The starting design is a nanobody directed at a DUF5666 domain-containing protein from Pseudomonadota.

Target: MKRLSLAVIAAGVLTLPAWGHHSHGNYTMTEYVNLEGTVTELHWINPHIWIYLEVTDESGESAIWALEAAGASGLARQGITQDMVQAGDKISVRCHHLRDRSNGCLLGFLTPEGGEEREWD

Starting nanobody: QVQLVEYGGGSVQAGGYLRLSCVASGSTGPIPLMGWYRQAPGKERELVASITSRGHISYADSVKGRFTISRDNAKNTVYLQMNSLKPEDTAVYYCAAPDPDDGLKFYWGQGTQVTVSS

Here is the predicted structure of the unmutated complex.
């Protein structure tokens, strides 16, 4: 007489992905948007550098964007140093916009005025 | 972790005014960027105004001259003075700020309803 329910095996079916969709919940990784503007503030830190960029669109509307980049140590290994971008500088970037329509973007590439494009991710 | 709470929403007639405030907690210093966003029924959320801790300000064109954003860095509080309100300003207003310690993420308040009747 065996009244043991062995039932337990179906438990592991749905735990598959790490949650979640960091790209889905946070930003649109399948495309770049282009922003051009003036750096208002820059925080050169780990684990991520933050650049705050005032962007004026073609209609003359301005917004301040928060740009997340790689950390100071990672950028230093690529030869990107703190003096390459400072408050007051004009820059162009290609970045991944946040899906929630906030003014946040994951920085991919940065071009200083008069300089060449480099990866900051 | 940053937490944001909005105050000051309500119902007014067109031409009226309201003052919103947003109190941030969970940060050891001034939050670098704080903004007001709004979402009307059936529409996408849009930026209304933003302000940095150094005082750089931007406004959406639809509110320039009518709305004023300001902040008190010691209290980590941002304000939105809304004058000359129009029915088109009817929306849920949200306070938002980035959290650099939590990856690429903006923190959002719960929202406060603003209703402007004609």
């Amino acid at each position: 007489m065996k009244r043991l329910s062995l039932a337990v095996i179906a438990a592991g079916v749905l735990t598959l992905p790490a949650w979640g969709h960091h790209s889905h919940g946070n930003y649109t990784m399948t495309e770049y948007v282009n922003l051009e503007g003036t750096v208002t503030e820059l925080h050169w830190i780990n684990p991520h550098i933050w650049i705050y960029l005032e962007v004026t669109d073609e209609s003359g509307e301005s917004a301040i964007w928060a740009l997340e980049a790689a950390g100071a140590s990672g950028l230093a290994r690529q030869g990107i140093t703190q003096d390459m971008v400072q408050a007051g500088d004009k820059i162009s970037v290609r970045c991944h916009h946040l899906r929630d329509r906030s003014n946040g973007c994951l920085l991919g590439f940065l071009t200083p005025e008069g300089g060449e494009e480099r990866e900051w991710d | 972790q940053v937490q944001l709470v909005e105050y000051g929403g309500g119902s007014v007639q067109a031409g009226g005014y309201l003052r919103l405030s947003c109190v941030a907690s969970g940060s050891t210093g001034p939050i670098p960027l704080m903004g007001w966003y709004r979402q009307a029924p059936g529409k996408e959320r849009e930026l209304v105004a933003s302000i940095t801790s150094r005082g750089h300000i931007s406004y959406a064109d639809s509110v320039k001259g009518r709305f004023t954003i300001s902040r008190d860095n010691a209290k980590n509080t941002v304000y939105l003075q809304m004058n000359s309100l129009k029915p088109e300003d009817t929306a849920v207003y949200y306070c938002a700020a980035p959290d650099p310690d939590d990856g690429l993420k903006f923190y959002w308040g719960q929202g406060t309803q603003v209703t402007v009747s004609s």

Numbering runs sequentially along each chain, with no antibody scheme. The effects described here, structures and outcomes alike, are a model's plausible predictions and have not been measured.

The nanobody lies across the target's strands. From CDR1, Pro32 and Leu33 rest on target Tyr52, while CDR2 covers target Thr40, Glu41 and Ser62 to Ile64. CDR3 spans target Trp50, Ala66 and Glu68 and reaches the loop running from Leu98 to Asn103. The framework joins in at that loop: Tyr37 and Trp108 make hydrogen bonds there, and Glu44 forms a salt bridge with target Arg101. This design is the first baseline.

## Mutant 1: CDR2 and CDR3

The pair p.Tyr59Ile + p.Phe106Leu gives a predicted loss. Binder Tyr59 only grazes the target, but Phe106 nestles among target Ala66, Leu98 and Ser102 to Gly104. Leucine may fill that space less well, although the mutant has no reliable pose to confirm this. The baseline stands.

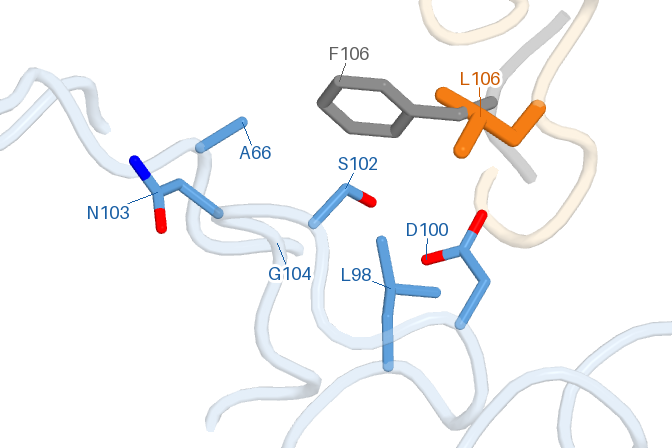
Binder p.Phe106Leu near target Ala66, Leu98 and Asn103, with the old side chain gray, the new one orange and target residues blue. Each close-up shows one of several predicted models, with close polar atoms joined by dashes; only those that persist from model to model count as bonds in the text.

## Mutant 2: CDR2 and CDR3

With p.Ser50Val + p.Pro98Tyr, the design is less likely to bind, by the model. Binder Ser50 brushes target Ile64, and Pro98 sits against target Ala66. A tyrosine could crowd that spot, but the placement is uncertain. Neither mutation is kept.

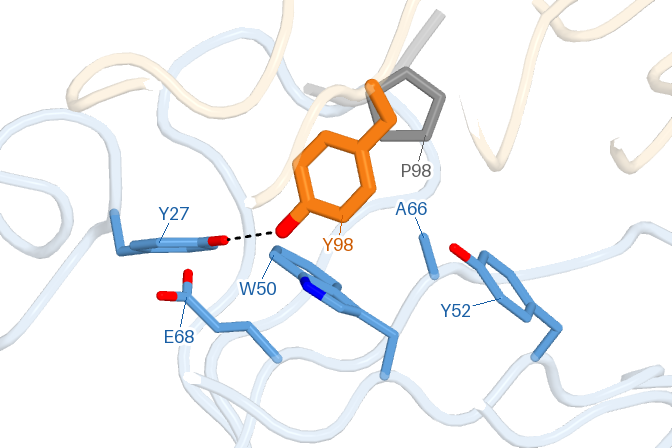
Binder p.Pro98Tyr near target Trp50, Tyr52 and Ala66.

## Mutant 3: within CDR3

The combination p.Pro100Glu + p.Gly103Tyr is predicted to boost binding greatly. Binder Pro100 simply rests on target Trp50. Glutamate retains that contact, leans on target His43 and hydrogen-bonds to both His43 and Tyr52, whose polar ring groups suit a carboxylate. Binder Tyr103 reaches target Asn26, where glycine offers no side chain.

Elsewhere, binder Arg45 bonds to the backbone of target Asp100, the backbone of binder Asp102 bonds to target His48, and the Glu44 salt bridge disappears. The glutamate's bonds are an attractive explanation, but either mutation may contribute. Both enter the baseline.

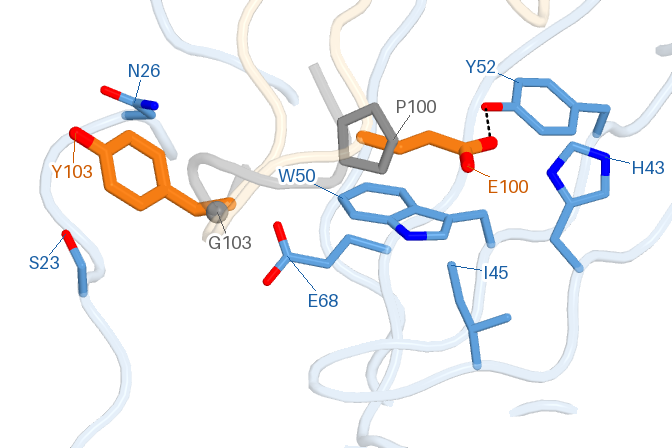
Binder p.Pro100Glu and p.Gly103Tyr near target Asn26, His43, Trp50 and Tyr52.

## Mutant 4: CDR2 and CDR3

A large predicted loss follows p.Thr52Ser + p.Tyr103Leu. Serine lacks the methyl group that may help binder Thr52 pack on target Ile64, and leucine removes the ring lying against target Asn26. No dependable pose emerges, and the baseline is unchanged.

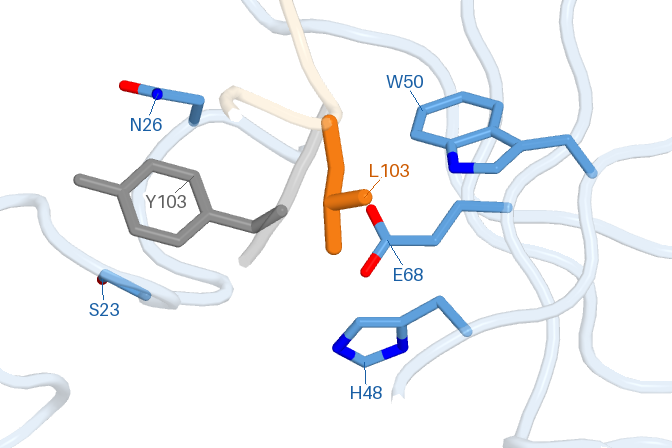
Binder p.Tyr103Leu near target Ser23, Asn26 and His48.

## Mutant 5: within CDR3

For p.Pro98Ala + p.Leu104Pro, the result is a predicted gain. Binder Ala98 has less contact with target Ala66 than proline does. Binder Pro104 still rests on target Trp50 and Glu68 and keeps a backbone bond to Asn26, but gives up leucine's backbone bond to Glu68 and its packing on Tyr27, Ala66, Leu98 and Gly104. The bond to target His48 also goes.

These thinner contacts do not explain the gain. Perhaps relocating a proline favors the bound shape of CDR3. Both mutations carry forward.

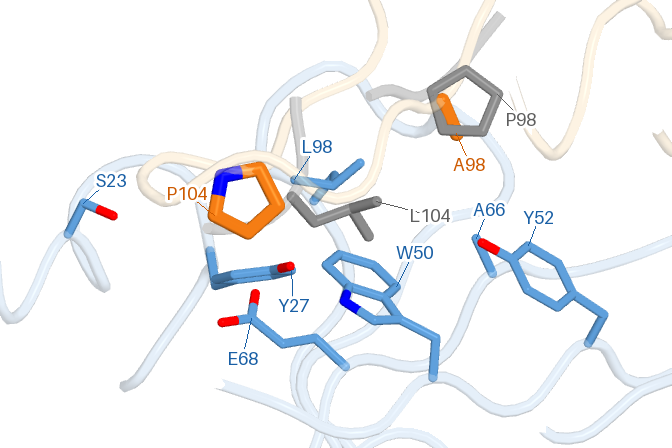
Binder p.Pro98Ala and p.Leu104Pro near target Trp50, Ala66 and Glu68.

## Mutant 6: CDR2 and CDR3

Introducing p.Arg54Lys + p.Tyr103Asn is predicted to diminish binding sharply. In the baseline, binder Arg54 forms a salt bridge with target Glu41, and Tyr103 now bonds to the backbone of target His21. Lysine preserves the charge, whereas asparagine is probably too short to stand in for tyrosine. The pose is unresolved and the pair is dropped.

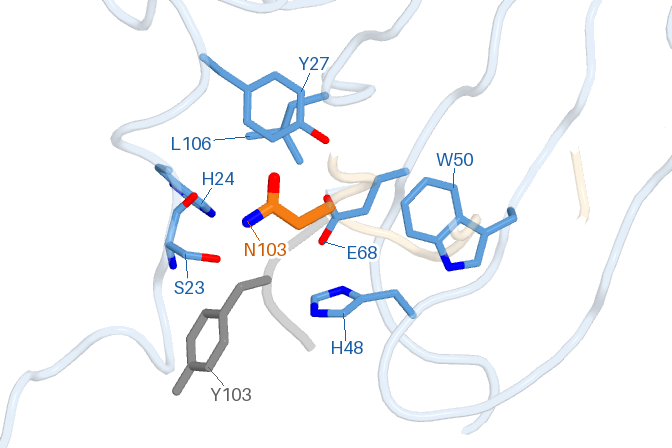
Binder p.Tyr103Asn, laid onto the earlier pose, near target Ser23, His24 and Tyr27.

## Mutant 7: neighbors in CDR3

By the model, p.Asp99Lys + p.Glu100Val makes the design far less likely to bind. Binder Asp99 hardly meets target Trp50, but valine cannot reproduce the bonds from Glu100 to target His43 and Tyr52. The loop also loses negative charge. No convincing complex results, so the baseline stays.

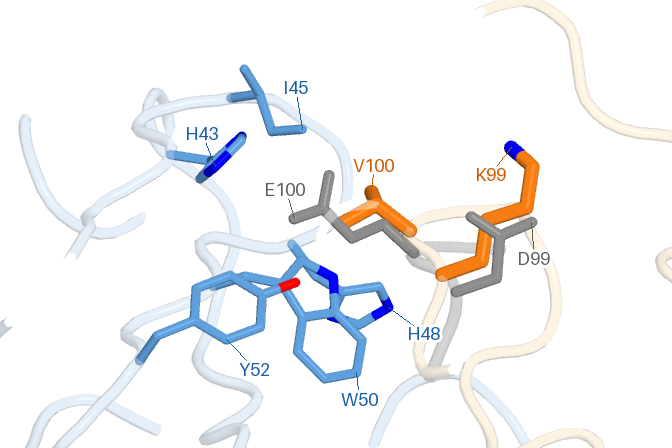
Binder p.Asp99Lys and p.Glu100Val near target His43, Trp50 and Tyr52.

## Mutant 8: within CDR3

Restoring the starting residues with p.Glu100Pro + p.Tyr103Gly brings a large predicted loss. The side chains that bond to target His43, Tyr52 and His21 are gone, and the pose becomes uncertain. This supports the pair's value without separating its members, and Glu100 and Tyr103 remain.

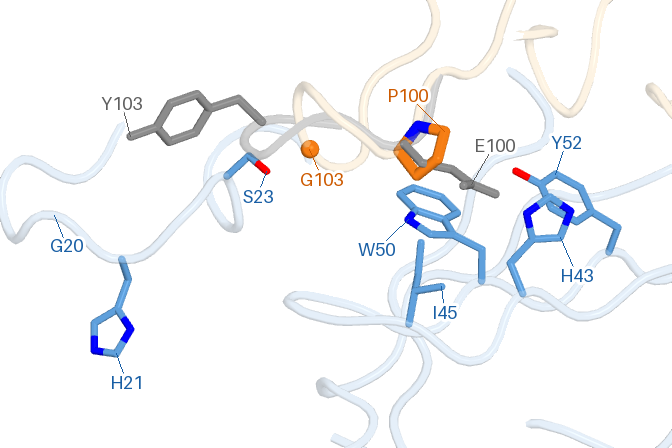
Binder p.Glu100Pro and p.Tyr103Gly near target His21, His43 and Tyr52.

## Mutant 9: CDR2 and CDR3

The mutations p.Ser50Phe + p.Glu100Val are predicted to diminish binding severely. Valine again removes the binder's carboxylate beside target His43 and Tyr52, while phenylalanine adds bulk where serine skims target Ile64. Either could account for the unsettled pose. Both are discarded.

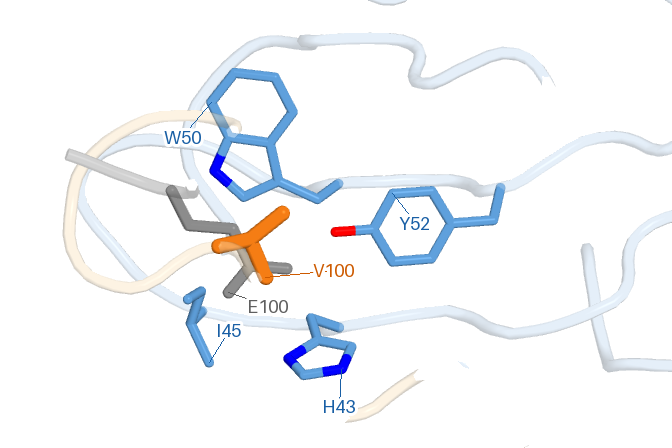
Binder p.Glu100Val near target His43, Ile45, Trp50 and Tyr52.

## Mutant 10: CDR1 and CDR2

With p.Pro32Phe + p.Tyr59Trp comes a steep predicted loss. Binder Pro32 lies against target Tyr52, and Tyr59 just reaches target Ser62. Larger rings may fit poorly, or CDR1 may need proline's rigidity; there is no trustworthy pose to decide. The baseline holds.

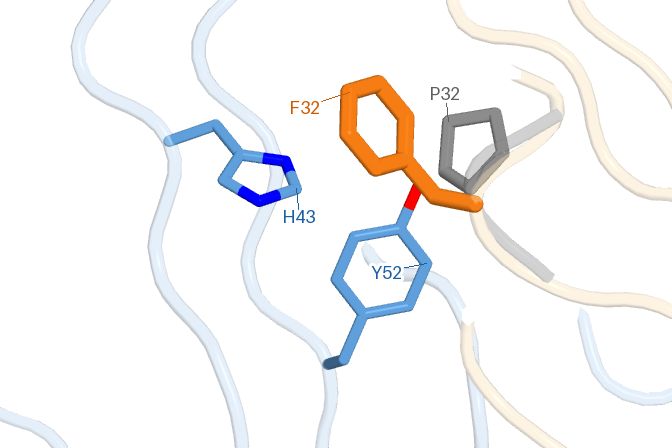
Binder p.Pro32Phe near target His43 and Tyr52.

## Mutant 11: CDR1 and CDR2

A design carrying p.Pro32Lys + p.His56Tyr is much less likely to bind, by the model. Flexible lysine replaces the compact binder ring on target Tyr52. Binder His56 rests on target Thr40 and bonds to Glu41, a geometry the longer tyrosine may not match. The mutant cannot be placed reliably and is set aside.

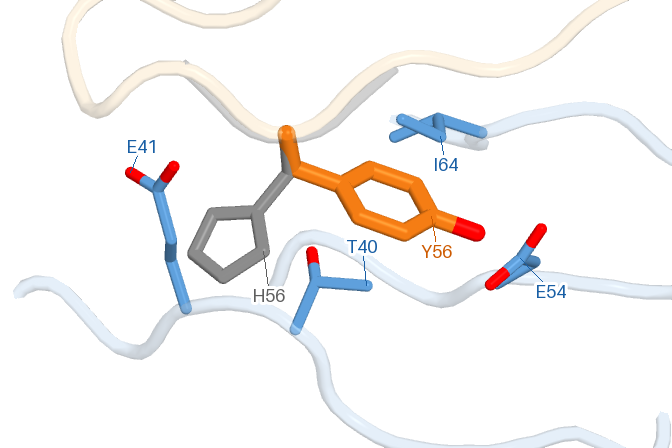
Binder p.His56Tyr, laid onto the earlier pose, near target Thr40 and Glu41.

## Mutant 12: within CDR2

Together, p.Ser50Asn + p.Arg54Lys produce a predicted gain. Where serine only skims target Ile64, binder Asn50 packs against it and hydrogen-bonds to its backbone. An amide is well suited to exposed backbone groups on a strand. Binder Lys54 still lies against target Glu41 but loses arginine's salt bridge. Binder Tyr37 also gains a bond to the backbone of target Asn103, and Ser58 packs on target Ala63.

Asparagine looks the likelier contributor, though it is not tested alone. Lysine's acceptance here also hints that p.Tyr103Asn drives the loss in mutant 6. Asn50 and Lys54 join the baseline.

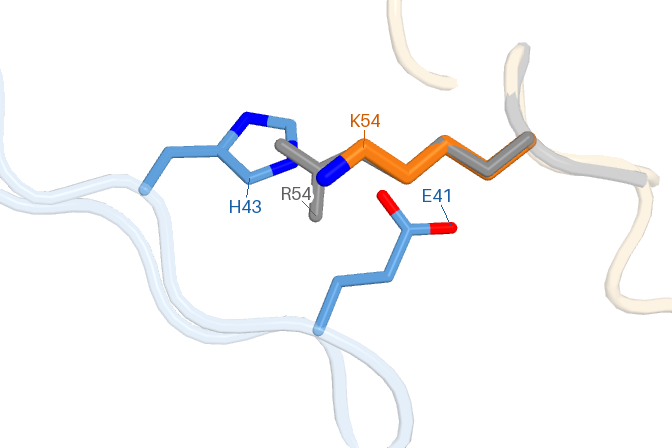
Binder p.Arg54Lys near target Glu41 and His43.

## Mutant 13: CDR2 and CDR3

The pair p.Ser58Phe + p.Glu100Phe is predicted to diminish binding heavily. Binder Ser58 bonds to the backbone of target Ser62 and Ala63, and Glu100 to target His43 and Tyr52. Phenylalanine's ring can replace none of these bonds, which plausibly explains the lack of a firm pose. Neither is adopted.

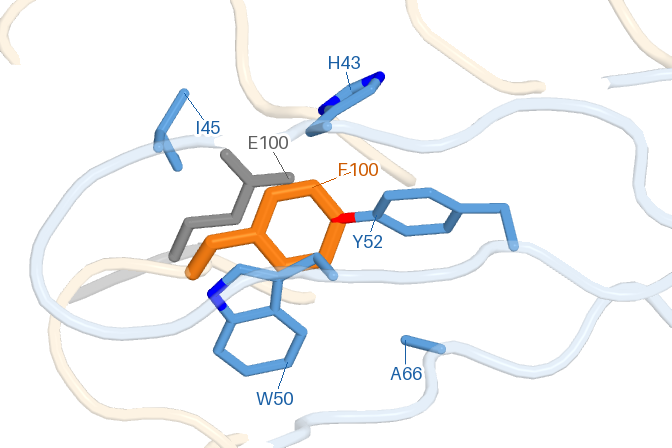
Binder p.Glu100Phe, laid onto the earlier pose, near target His43, Trp50 and Tyr52.

## Mutant 14: CDR2 and CDR3

Making p.Thr52Gln + p.Phe106Trp yields a large predicted loss. Binder Thr52 now bonds to target Glu41 while touching Ile64, and Phe106 fits against target Leu98, Ser102 and Asn103. Both replacements are larger and may disturb these close fits, though the pose is undetermined. The baseline is retained.

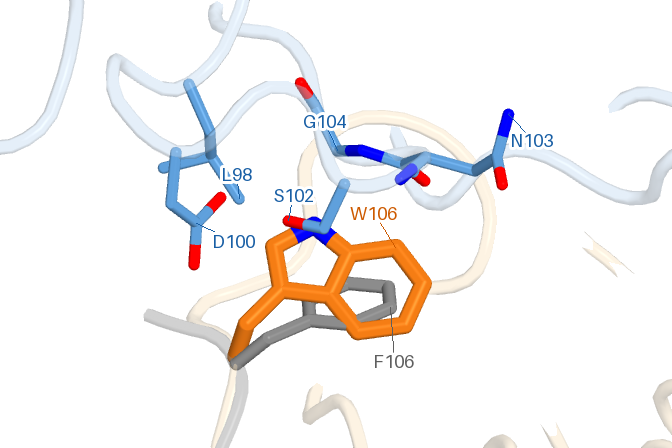
Binder p.Phe106Trp, laid onto the earlier pose, near target Leu98, Ser102 and Asn103.

## Mutant 15: CDR2 and CDR3

After p.Thr52Asn + p.Pro104Tyr, the model finds the design far less likely to bind. Asparagine is polar but lacks the branched shape of binder Thr52 between target Glu41 and Ile64. Tyrosine removes the constraint of binder Pro104 and adds bulk beside target Trp50 and Glu68. No clear pose is found, and neither mutation stays.

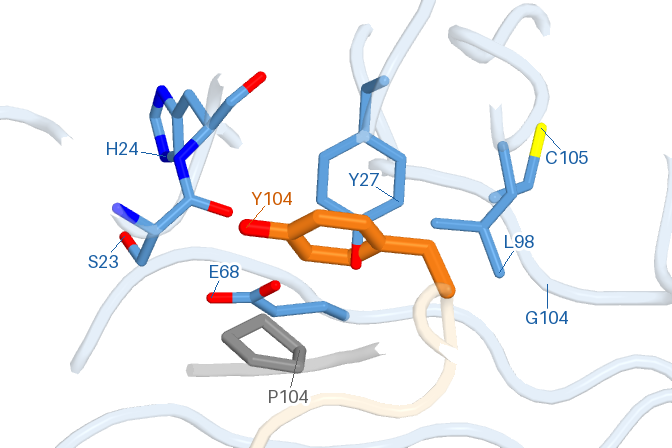
Binder p.Pro104Tyr, laid onto the earlier pose, near target Tyr27, Glu68 and Leu98.

## Mutant 16: within CDR2

A major predicted loss accompanies p.Thr52Tyr + p.His56Arg. Both original binder residues hydrogen-bond to target Glu41. The mutant adopts a different pose, in which binder Tyr52 has no lasting contact and Arg56 merely grazes target Ala18. Positive charge alone apparently cannot hold CDR2 at Glu41. The baseline stands.

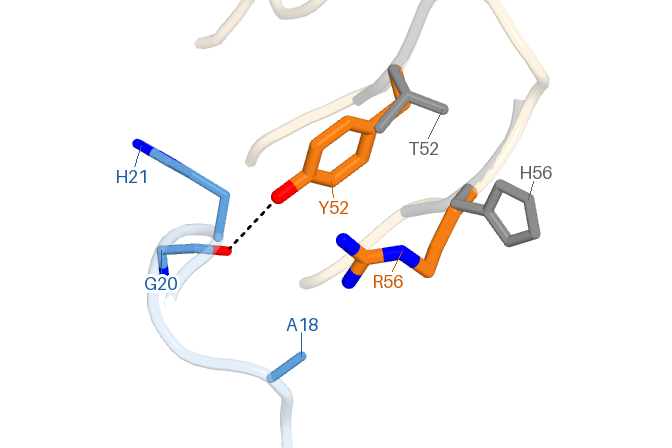
Binder p.Thr52Tyr and p.His56Arg, with the old binder laid onto the new pose, near target Ala18, Gly20 and His21.

## Mutant 17: within CDR2

The changes p.Asn50Asp + p.Tyr59Phe are predicted to diminish binding markedly. Aspartate matches binder Asn50 in size but cannot donate a side-chain hydrogen bond, and it puts a charge against target Ile64. That seems costlier than removing the hydroxyl of binder Tyr59, which scarcely touches target Ser62, but the pose is unreliable. Both are left out.

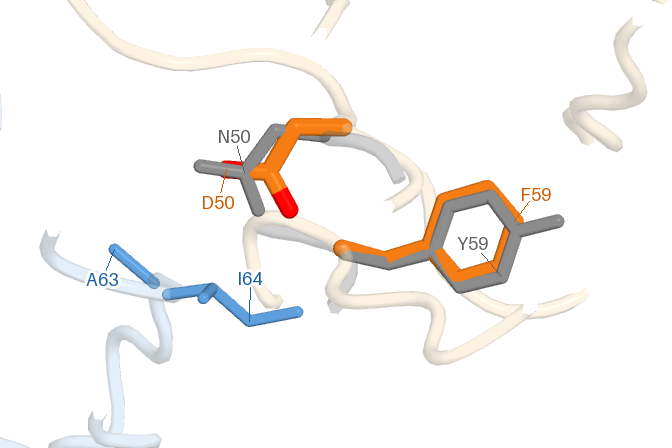
Binder p.Asn50Asp and p.Tyr59Phe, laid onto the earlier pose, near target Ala63 and Ile64.

## Mutant 18: within CDR2

With p.Asn50Trp + p.Lys54Tyr, the predicted loss is large. Tryptophan is probably too bulky to reproduce binder Asn50's bond to the backbone of target Ile64, and tyrosine removes the positive charge beside target Glu41. The model settles on no pose, and the baseline is kept.

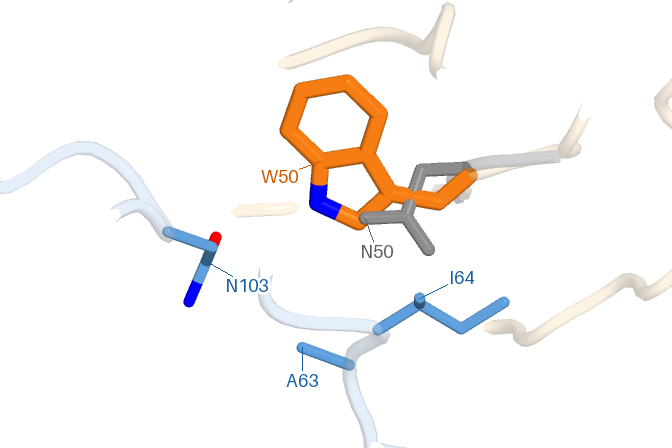
Binder p.Asn50Trp, laid onto the earlier pose, near target Ala63, Ile64 and Asn103.

## Mutant 19: CDR1 and CDR2

Combining p.Leu33Ile + p.Lys54Pro leaves the design much less likely to bind, by the model. Isoleucine branches differently from binder Leu33, which spans target Tyr52 and Ile64. Proline removes the charge near target Glu41 and may distort CDR2. With no secure pose, the cause remains open. Neither is carried forward.

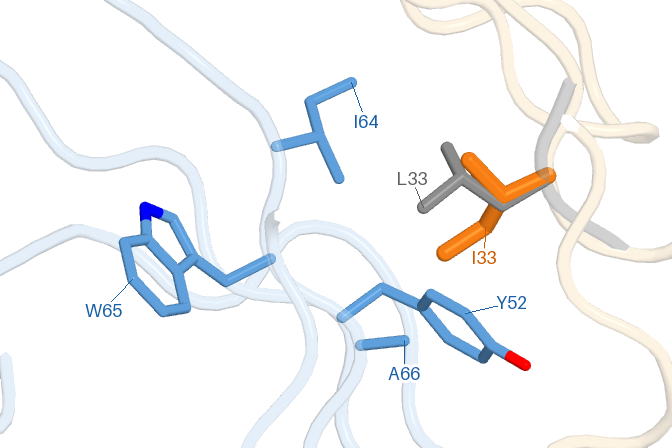
Binder p.Leu33Ile, laid onto the earlier pose, near target Tyr52, Ile64 and Ala66.

## What the target favors

The best design is mutant 12, carrying p.Ser50Asn + p.Arg54Lys + p.Pro98Ala + p.Pro100Glu + p.Gly103Tyr + p.Leu104Pro. It shows a large predicted gain over the start, and its interface is modelled with confidence.

Final nanobody: QVQLVEYGGGSVQAGGYLRLSCVASGSTGPIPLMGWYRQAPGKERELVANITSKGHISYADSVKGRFTISRDNAKNTVYLQMNSLKPEDTAVYYCAAADEDDYPKFYWGQGTQVTVSS

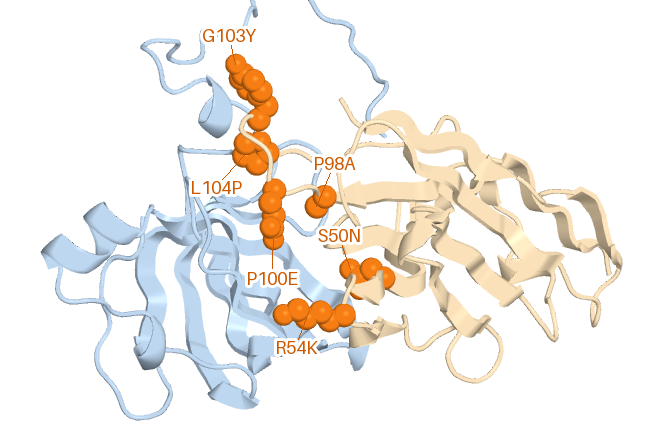
The whole final complex, with the target pale blue, the binder pale orange and the side chains that differ from the start as orange spheres.

Every mutant changes a pair of residues, so preferences at single positions are inferences. The predictions favor well-placed polar groups along the target's strands. Binder Glu100 supplies a carboxylate for target His43 and Tyr52. Asn50 and Ser58 offer small, neutral partners for the backbone from target Ser62 to Ile64. Thr52 and His56 bond to target Glu41, with lysine or arginine alongside at binder position 54.

Around those bonds, the predictions favor closely fitting nonpolar side chains: binder Pro32 and Leu33 on target Tyr52, Pro104 on target Trp50 and Glu68, and Phe106 against target Leu98, Ser102 and Asn103. Framework Tyr37, Arg45 and Trp108 bond to that same target loop. Binder Ala98 and Tyr103 are worth keeping, although neither has a notable contact in the final model.

The predictions argue against nonpolar residues at binder position 100, bulk or negative charge at 50, bulk at 58, and replacing Pro32, Thr52, His56 or Phe106. Across these mutants, a larger side chain is no dependable route to a predicted gain, and existing hydrogen bonds are generally best preserved.